The starting design is a nanobody that rests its CDR1, CDR2 and CDR3 loops against the helices of a BAR domain-containing protein from Araneoidea spiders.

Target: MDALKTKRKSLRTSFTATANKLKECLAKKEDAKDGDKLRALNSQLEDKFLRLDEIQNKISSLLLENTDTAAEYETDFQAAEDYRDNFLELINPS

Starting nanobody: QVQLQESGGGLVQPGGSLRLSCAASGTDLSLLYMGWYRQAPGKERELVASINSKGSPTYAESVEGRFTISRDNVKNTLYLQMNSLKPEDTAMYYCRDYMTDSWGQGTQVTVSS

Structure prediction before any mutation:
Amino acid sequence: MDALKTKRKSLRTSFTATANKLKECLAKKEDAKDGDKLRALNSQLEDKFLRLDEIQNKISSLLLENTDTAAEYETDFQAAEDYRDNFLELINPS
Amino acid sequence: QVQLQESGGGLVQPGGSLRLSCAASGTDLSLLYMGWYRQAPGKERELVASINSKGSPTYAESVEGRFTISRDNVKNTLYLQMNSLKPEDTAMYYCRDYMTDSWGQGTQVTVSS
Repeated sequence: MDALKTKRKSLRTSFTATANKLKECLAKKEDAKDGDKLRALNSQLEDKFLRLDEIQNKISSLLLENTDTAAEYETDFQAAEDYRDNFLELINPS
Repeated sequence: QVQLQESGGGLVQPGGSLRLSCAASGTDLSLLYMGWYRQAPGKERELVASINSKGSPTYAESVEGRFTISRDNVKNTLYLQMNSLKPEDTAMYYCRDYMTDSWGQGTQVTVSS
């Protein structure tokens, strides 16, 4: 459990840093027109999302299997879903 | 790494008010999903309030209507406004960042006559 949470923390930190780079690029008109840079940042974010989803599934399963941590599952799930939803608009703007 | 530093605790009379602050540093984006917990002596740490990335709060029943969680993304600071304080609110109050599973060191709130 602790190893998976450490991996999730590291990957979320990396994802957030990359997401901030994308936001900065989009805020600067000259950078916002650089399609190769934007595609590279988006590809990095999508890869990290997939890896986060895999880690999250493992954490969720372990929380539900242990009576001592089952009560934590709902809060952990809501926070993970919120993290994902928060960045979906950045990757897929409407 | 995210570092969380709470402040604003202290000694207050019943019915009084305090405003807790949690300053976040060490990350580019740290204030997505955060919460306040408290732990009284001999009890387990309990969730008091949380706020999601869209600013939607959730409160424990025991504090709803009295406490208000809020966030300032410019200052990277989470707040807990505590009104109508009761002796049962006496606890160490902790800030948590759910995204990094990080905790602050805590700030003591004591409500006593």

Numbering runs sequentially along each chain rather than by an antibody scheme. In CDR1, Leu29, Leu32 and Tyr33 cover target residues including Phe87, Tyr83 and Ala79. Ser53 in CDR2 hydrogen-bonds to the target's Asp82, while CDR3 reaches its Arg8, Lys9, Arg12 and Thr75.

Every structure and binding outcome here comes from calculation, not experiment. Each variant carries substitutions in the template, the best nanobody so far, and is compared with it.

What happens on changing serine 53 to arginine, threonine 100 to glutamate and serine 102 to proline? Computed binding falls sharply, and no reliable pose emerges. Ser53 hydrogen-bonds to target Asp82 through both backbone and side chain, while Thr100 and, marginally, Ser102 touch target Lys9. Arginine may be too long and proline may distort CDR3, but their effects cannot be separated.

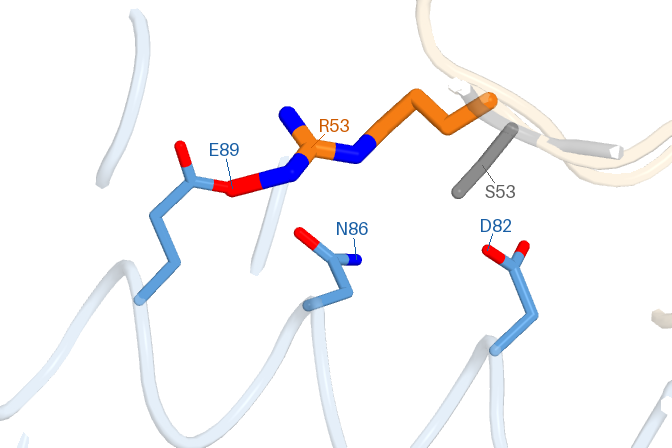
Serine 53 to arginine near target Asp82, Asn86 and Glu89, with the old side chain gray, the new one orange and target residues blue. Here and below, any dashes link polar atoms that lie close in one sampled model; the text counts only contacts that most of the models share.

How does aspartate 28 to isoleucine fare with tyrosine 33 to arginine? The calculation disfavors the pair and leaves its placement uncertain. Asp28 has no lasting target contact, whereas Tyr33 lies against target Gln78, Ala79 and Asp82. Losing that ring is the likelier cause, even though arginine could in principle pair with the aspartate.

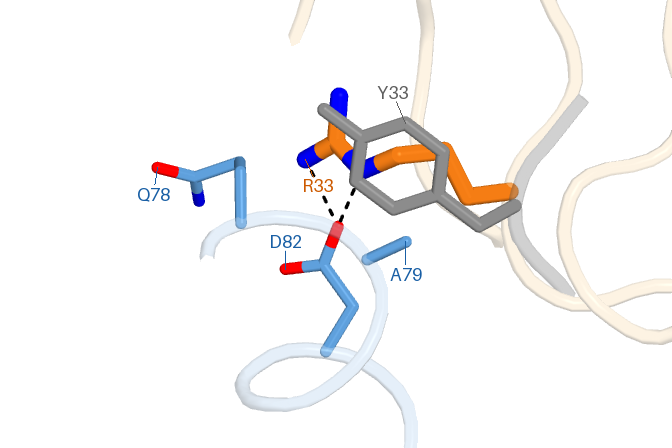
Tyrosine 33 to arginine beside target Gln78, Ala79 and Asp82.

What does aspartate 101 to asparagine do alone? Computed binding drops steeply, with no dependable pose. Asp101 in CDR3 forms a salt bridge with target Arg8. Asparagine is nearly the same shape but neutral, which suggests that the charge matters.

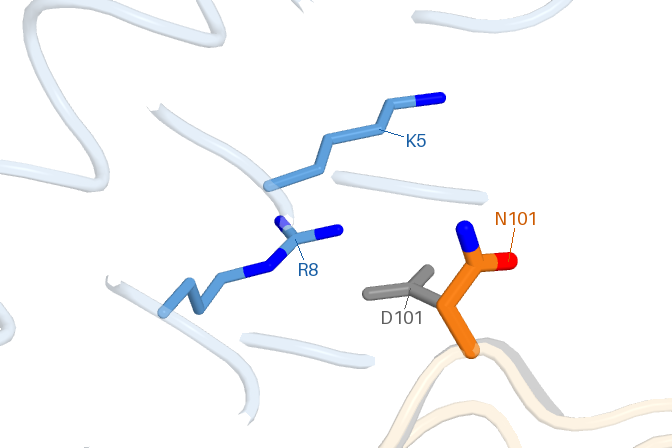
Aspartate 101 to asparagine, overlaid on the template's pose near target Lys5 and Arg8.

What about tyrosine 98 to tryptophan? The calculation favors it, and this variant becomes the template. Tryptophan keeps the backbone hydrogen bond to target Arg12 and the packing on Thr75 and Ala79, and adds a hydrogen bond to Thr75. Its broader ring probably covers these small side chains more fully.

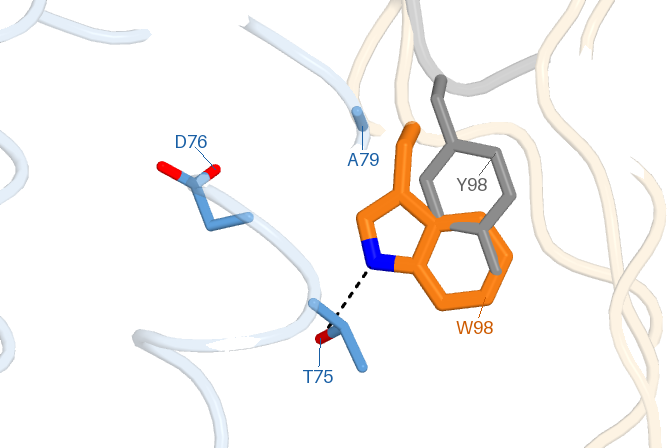
Tyrosine 98 to tryptophan beside target Thr75, Asp76 and Ala79.

How does the new template respond to arginine 96 to histidine with aspartate 101 to tryptophan? Computed binding goes far down, and the pose is unresolved. Arg96 pairs with target Glu72 and Asp101 with target Arg8, although each also sits near a like charge, the target's Lys5 and Asp76 respectively. Removing both salt bridges apparently outweighs any relief from repulsion.

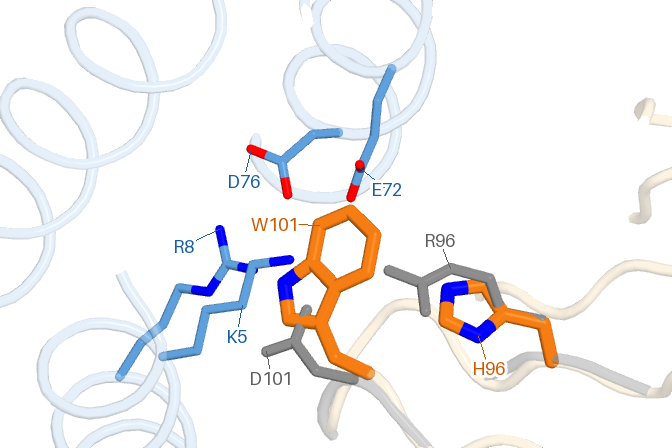
Arginine 96 to histidine and aspartate 101 to tryptophan, overlaid on the template's pose near target Lys5, Arg8, Glu72 and Asp76.

What follows from tyrosine 33 to phenylalanine, methionine 34 to leucine and methionine 99 to isoleucine? Computed binding goes up, and all three are carried forward. Phe33 retains the tyrosine's contacts and adds target Thr75, while position 34 stays off the interface. Ile99 keeps the backbone bond to target Arg12 and the packing on Tyr83, though here not on Ala79. Elsewhere, the binder's Leu31 gains target Asn86 and Trp98 loses its hydrogen bond to Thr75. Better nonpolar packing is plausible, but this variant credits no single substitution.

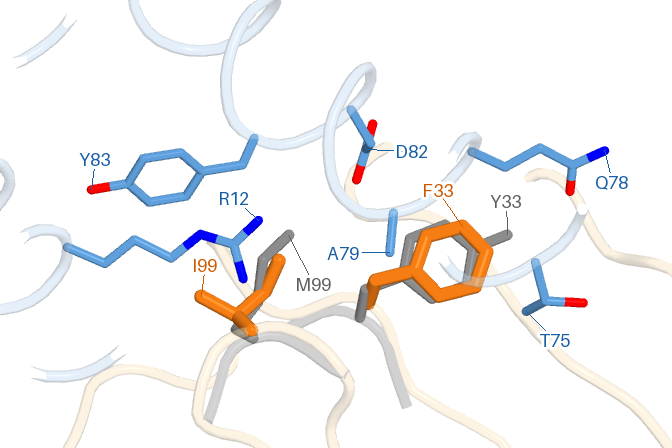
Tyrosine 33 to phenylalanine and methionine 99 to isoleucine among target Arg12, Thr75, Gln78, Ala79, Asp82 and Tyr83.

What is the effect of leucine 29 to phenylalanine with threonine 100 to aspartate? The calculation favors the pair, and both join the template. By now position 29 has no steady target contact with either side chain, and position 100 only grazes target Lys9 before and after. Aspartate may suit the positive surroundings, but the contacts do not explain the gain.

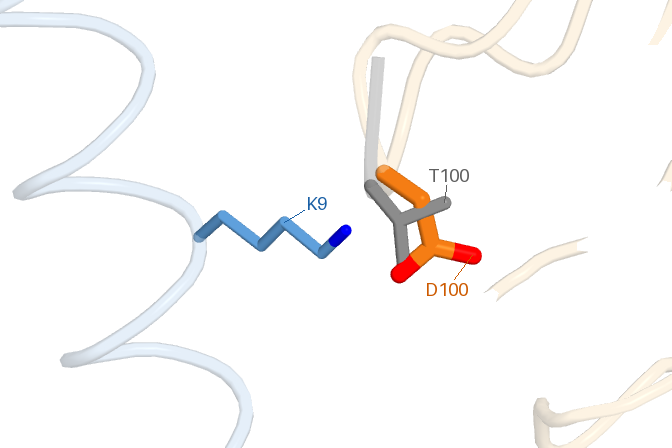
Threonine 100 to aspartate near target Lys9.

Where does tryptophan 98 to arginine lead? It is strongly disfavored by the calculation, which finds no convincing pose. Trp98 lies on target Thr75 and Ala79. Although acidic target residues are nearby, a flexible, charged chain seems a poor replacement for a flat ring.

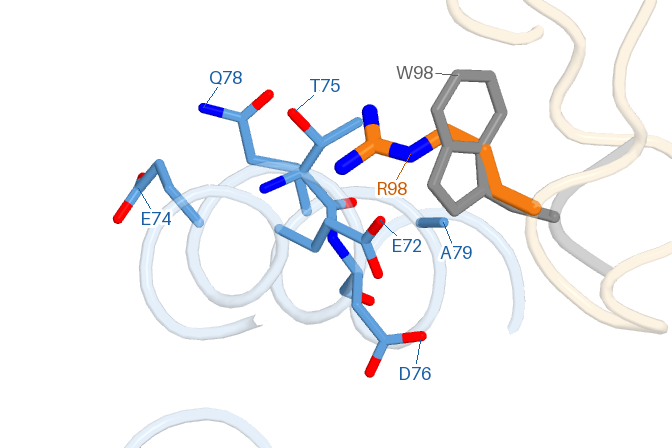
Tryptophan 98 to arginine, overlaid on the template's pose near target Glu72, Thr75, Asp76 and Ala79.

And tryptophan 98 to alanine? Computed binding again plunges, without a trustworthy pose. A methyl group can hardly cover target Thr75 and Ala79 as the ring does. Since alanine adds no charge, both results point to a need for aromatic surface here.

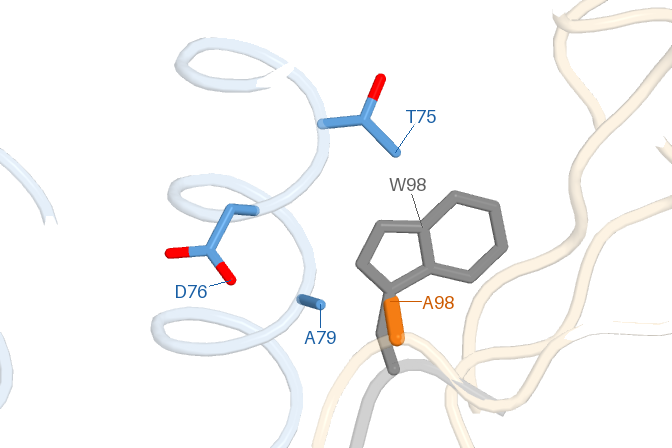
Tryptophan 98 to alanine, overlaid on the template's pose near target Thr75, Asp76 and Ala79.

What comes of leucine 31 to phenylalanine with aspartate 100 to glutamate? Computed binding goes down. Leu31 in CDR1 touches target Asn86 and Phe87, but phenylalanine keeps only Asn86, and the binder's Ile99 loses the contact it has by now with target Ala79. Glu100 lies more closely against target Lys9, which also gains a hydrogen bond from the binder's Gln1. The lost nonpolar packing may be worth more than these gains.

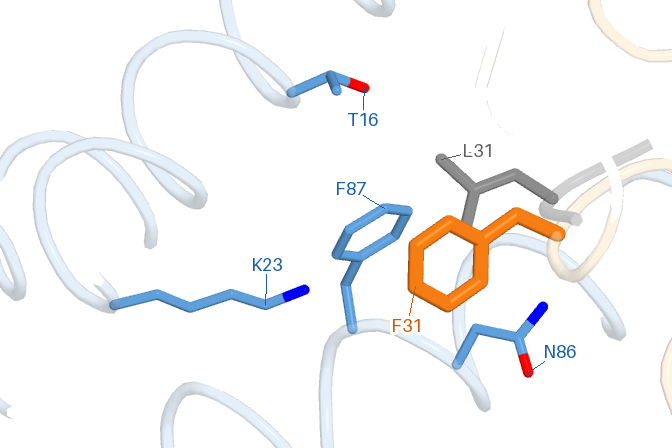
Leucine 31 to phenylalanine near target Thr16, Asn86 and Phe87.

Does asparagine 52 to threonine make a difference? Computed binding is about the same, so the template stands. Asn52 in CDR2 rests against target Asp82, which threonine only brushes, suggesting that this contact contributes little.

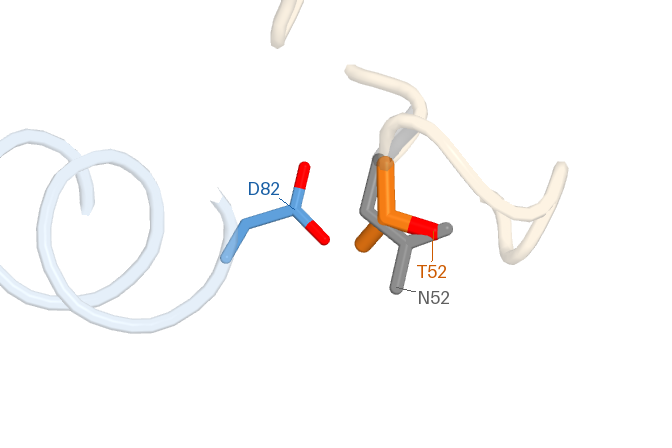
Asparagine 52 to threonine beside target Asp82.

How about lysine 54 to asparagine? The calculation is essentially indifferent, and lysine stays. Its faint contact with target Asn86 disappears, as might be tolerated at the rim of an interface.

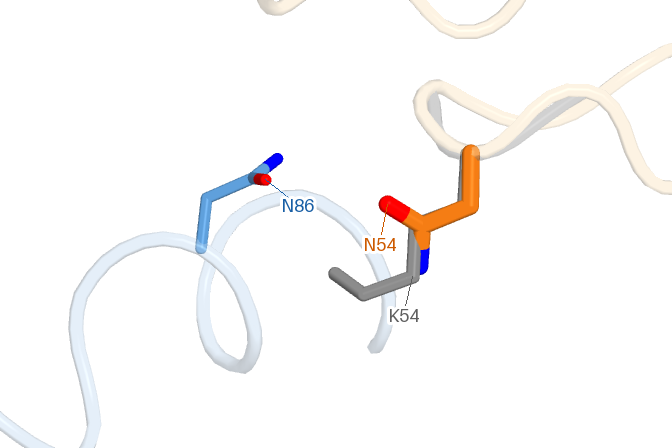
Lysine 54 to asparagine near target Asn86.

What if tryptophan 98 to arginine accompanies isoleucine 99 to serine and aspartate 101 to glutamate? Computed binding falls a long way, and no pose is secure. The ring over target Thr75 and Ala79 goes, as does the branched chain against Arg12, Ala79 and Tyr83, while the acid facing Arg8 lengthens. Arg98 alone is already heavily disfavored, so little can be learned about the other two.

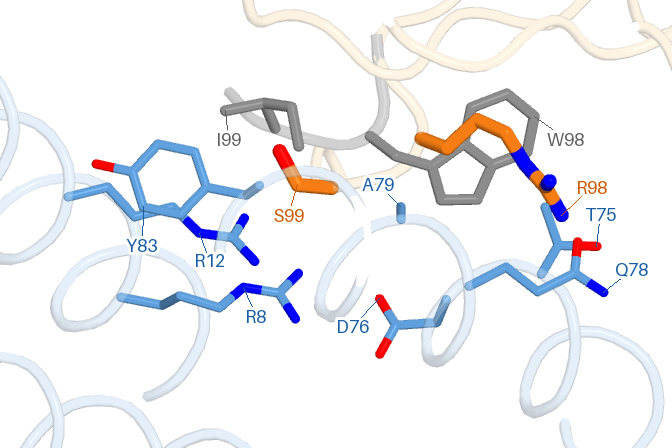
Tryptophan 98 to arginine and isoleucine 99 to serine, overlaid on the template's pose near target Arg12, Thr75, Ala79 and Tyr83.

What does leucine 31 to serine bring? The calculation strongly disfavors it and cannot place the nanobody with confidence. Small, polar serine presumably cannot replace leucine's packing against target Asn86 and Phe87.

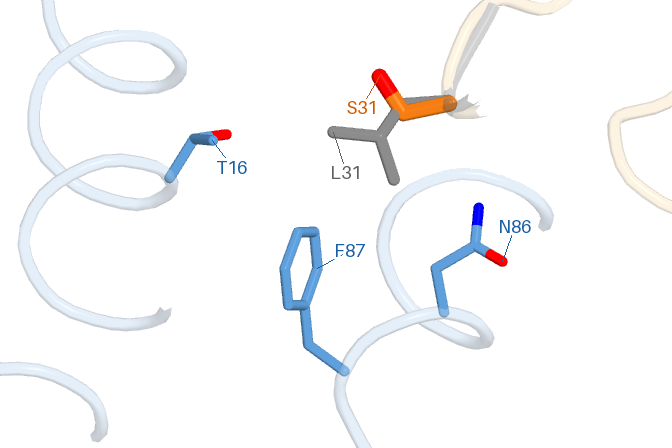
Leucine 31 to serine, overlaid on the template's pose near target Thr16, Asn86 and Phe87.

How do lysine 54 to tyrosine, isoleucine 99 to glutamate and aspartate 100 to glutamate behave together? Computed binding is much lower, with no settled pose. Lys54 and Asp100 only skim target Asn86 and Lys9, whereas Ile99 nestles against target Arg12, Ala79 and Tyr83. A charge in that largely nonpolar site is the main suspect, despite the neighboring arginine, but it is not tested alone.

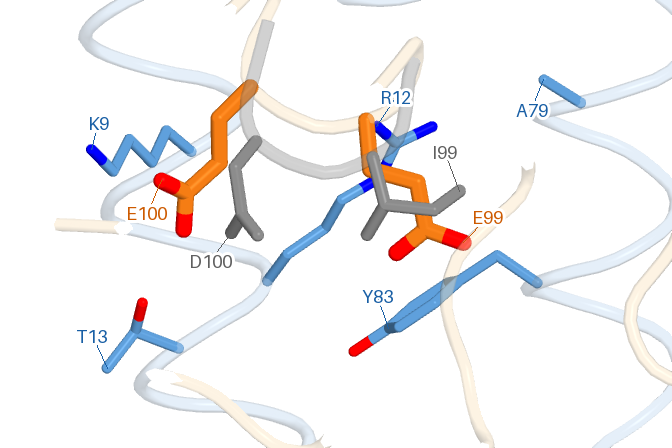
Isoleucine 99 to glutamate and aspartate 100 to glutamate, overlaid on the template's pose near target Lys9, Arg12, Ala79 and Tyr83.

What if lysine 54 to tyrosine is paired with aspartate 101 to tryptophan? The calculation disfavors this heavily, and the nanobody adopts a different pose. Tyr54 now hydrogen-bonds to target Asn86 and lies against Lys23 and Leu90. Trp101 sits on target Thr75, Asp76 and Ala79, giving up the aspartate's contacts with Lys5 and Arg8. The new contacts apparently cannot make up for the lost salt bridge and original fit.

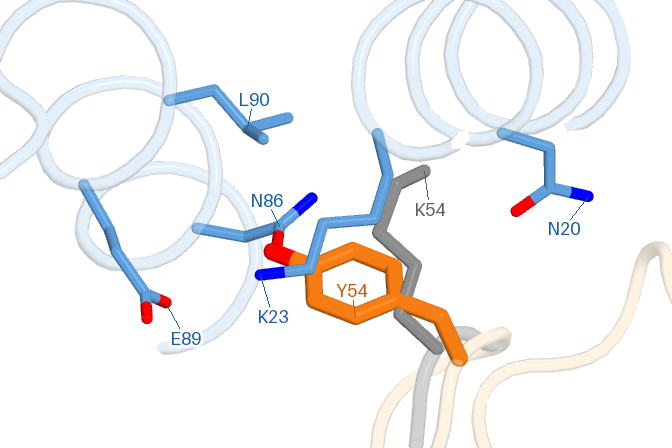
Lysine 54 to tyrosine near target Lys23, Asn86 and Leu90, with the old binder overlaid on the new pose.

What does reverting isoleucine 99 to methionine do? Computed binding declines. Methionine keeps the backbone bond to target Arg12 and the packing on Ala79 and Tyr83, but no longer packs against Arg12. The binder's Asp100 moves closer to target Lys9 and its Asp101 away from target Asp76, without offsetting the loss. This isolates a preference for isoleucine, perhaps because its compact, branched shape fits more snugly.

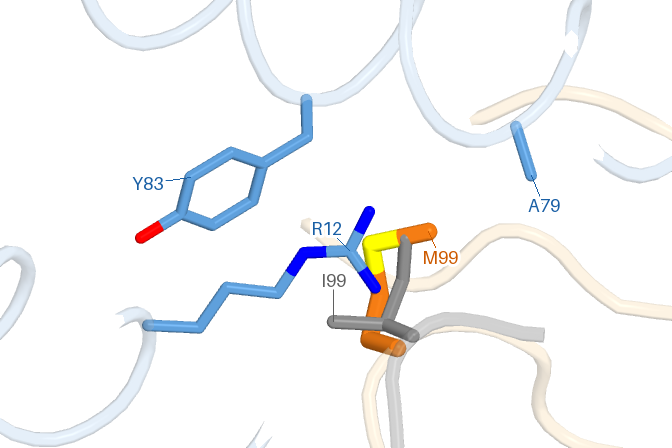
Isoleucine 99 to methionine among target Arg12, Ala79 and Tyr83.

What results from phenylalanine 33 to arginine, tryptophan 98 to asparagine and isoleucine 99 to phenylalanine? Computed binding drops severely, leaving no credible pose. All three original side chains converge on target Ala79. Two rings become polar groups and the third position grows bulkier, probably dismantling the cluster, though the blame cannot be apportioned.

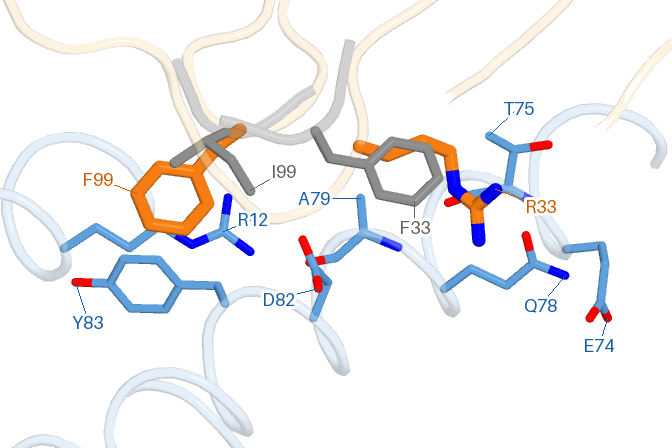
Phenylalanine 33 to arginine and isoleucine 99 to phenylalanine, overlaid on the template's pose near target Arg12, Thr75, Ala79, Asp82 and Tyr83.

The best design overall is therefore the template carrying Phe29, Phe33, Leu34, Trp98, Ile99 and Asp100. The calculation favors it strongly over the start and models its interface with confidence.

Final nanobody: QVQLQESGGGLVQPGGSLRLSCAASGTDFSLLFLGWYRQAPGKERELVASINSKGSPTYAESVEGRFTISRDNVKNTLYLQMNSLKPEDTAMYYCRDWIDDSWGQGTQVTVSS

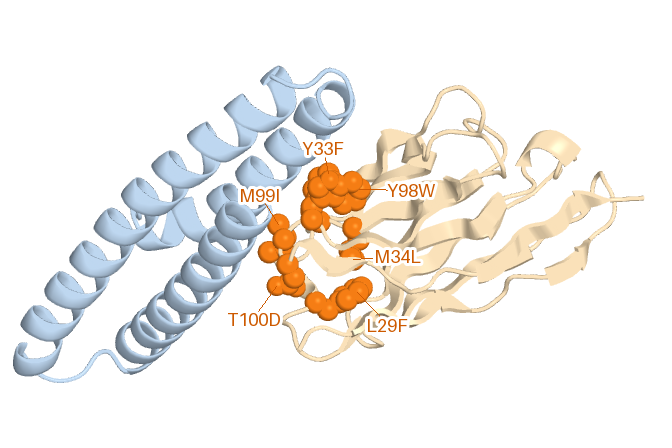
The final complex, with the target pale blue, the binder pale orange and side chains that differ from the start as orange spheres.

For this target, the predictions favor a nonpolar cluster over its Thr75, Ala79 and Tyr83, built from a large aromatic at binder position 98, isoleucine at 99 and a ring at 33. Beside it, they favor leucine at 31 against target Asn86 and Phe87, and aspartate at 101 facing target Arg8. The best model also retains hydrogen bonds from binder Ser53 to target Asp82 and from the backbone of Ile99 to target Arg12. Binder positions 52 and 54 tolerate the modest polar substitutions tried. The predictions argue against shrinking or charging the cluster, making position 31 small and polar, or removing the negative charge at 101.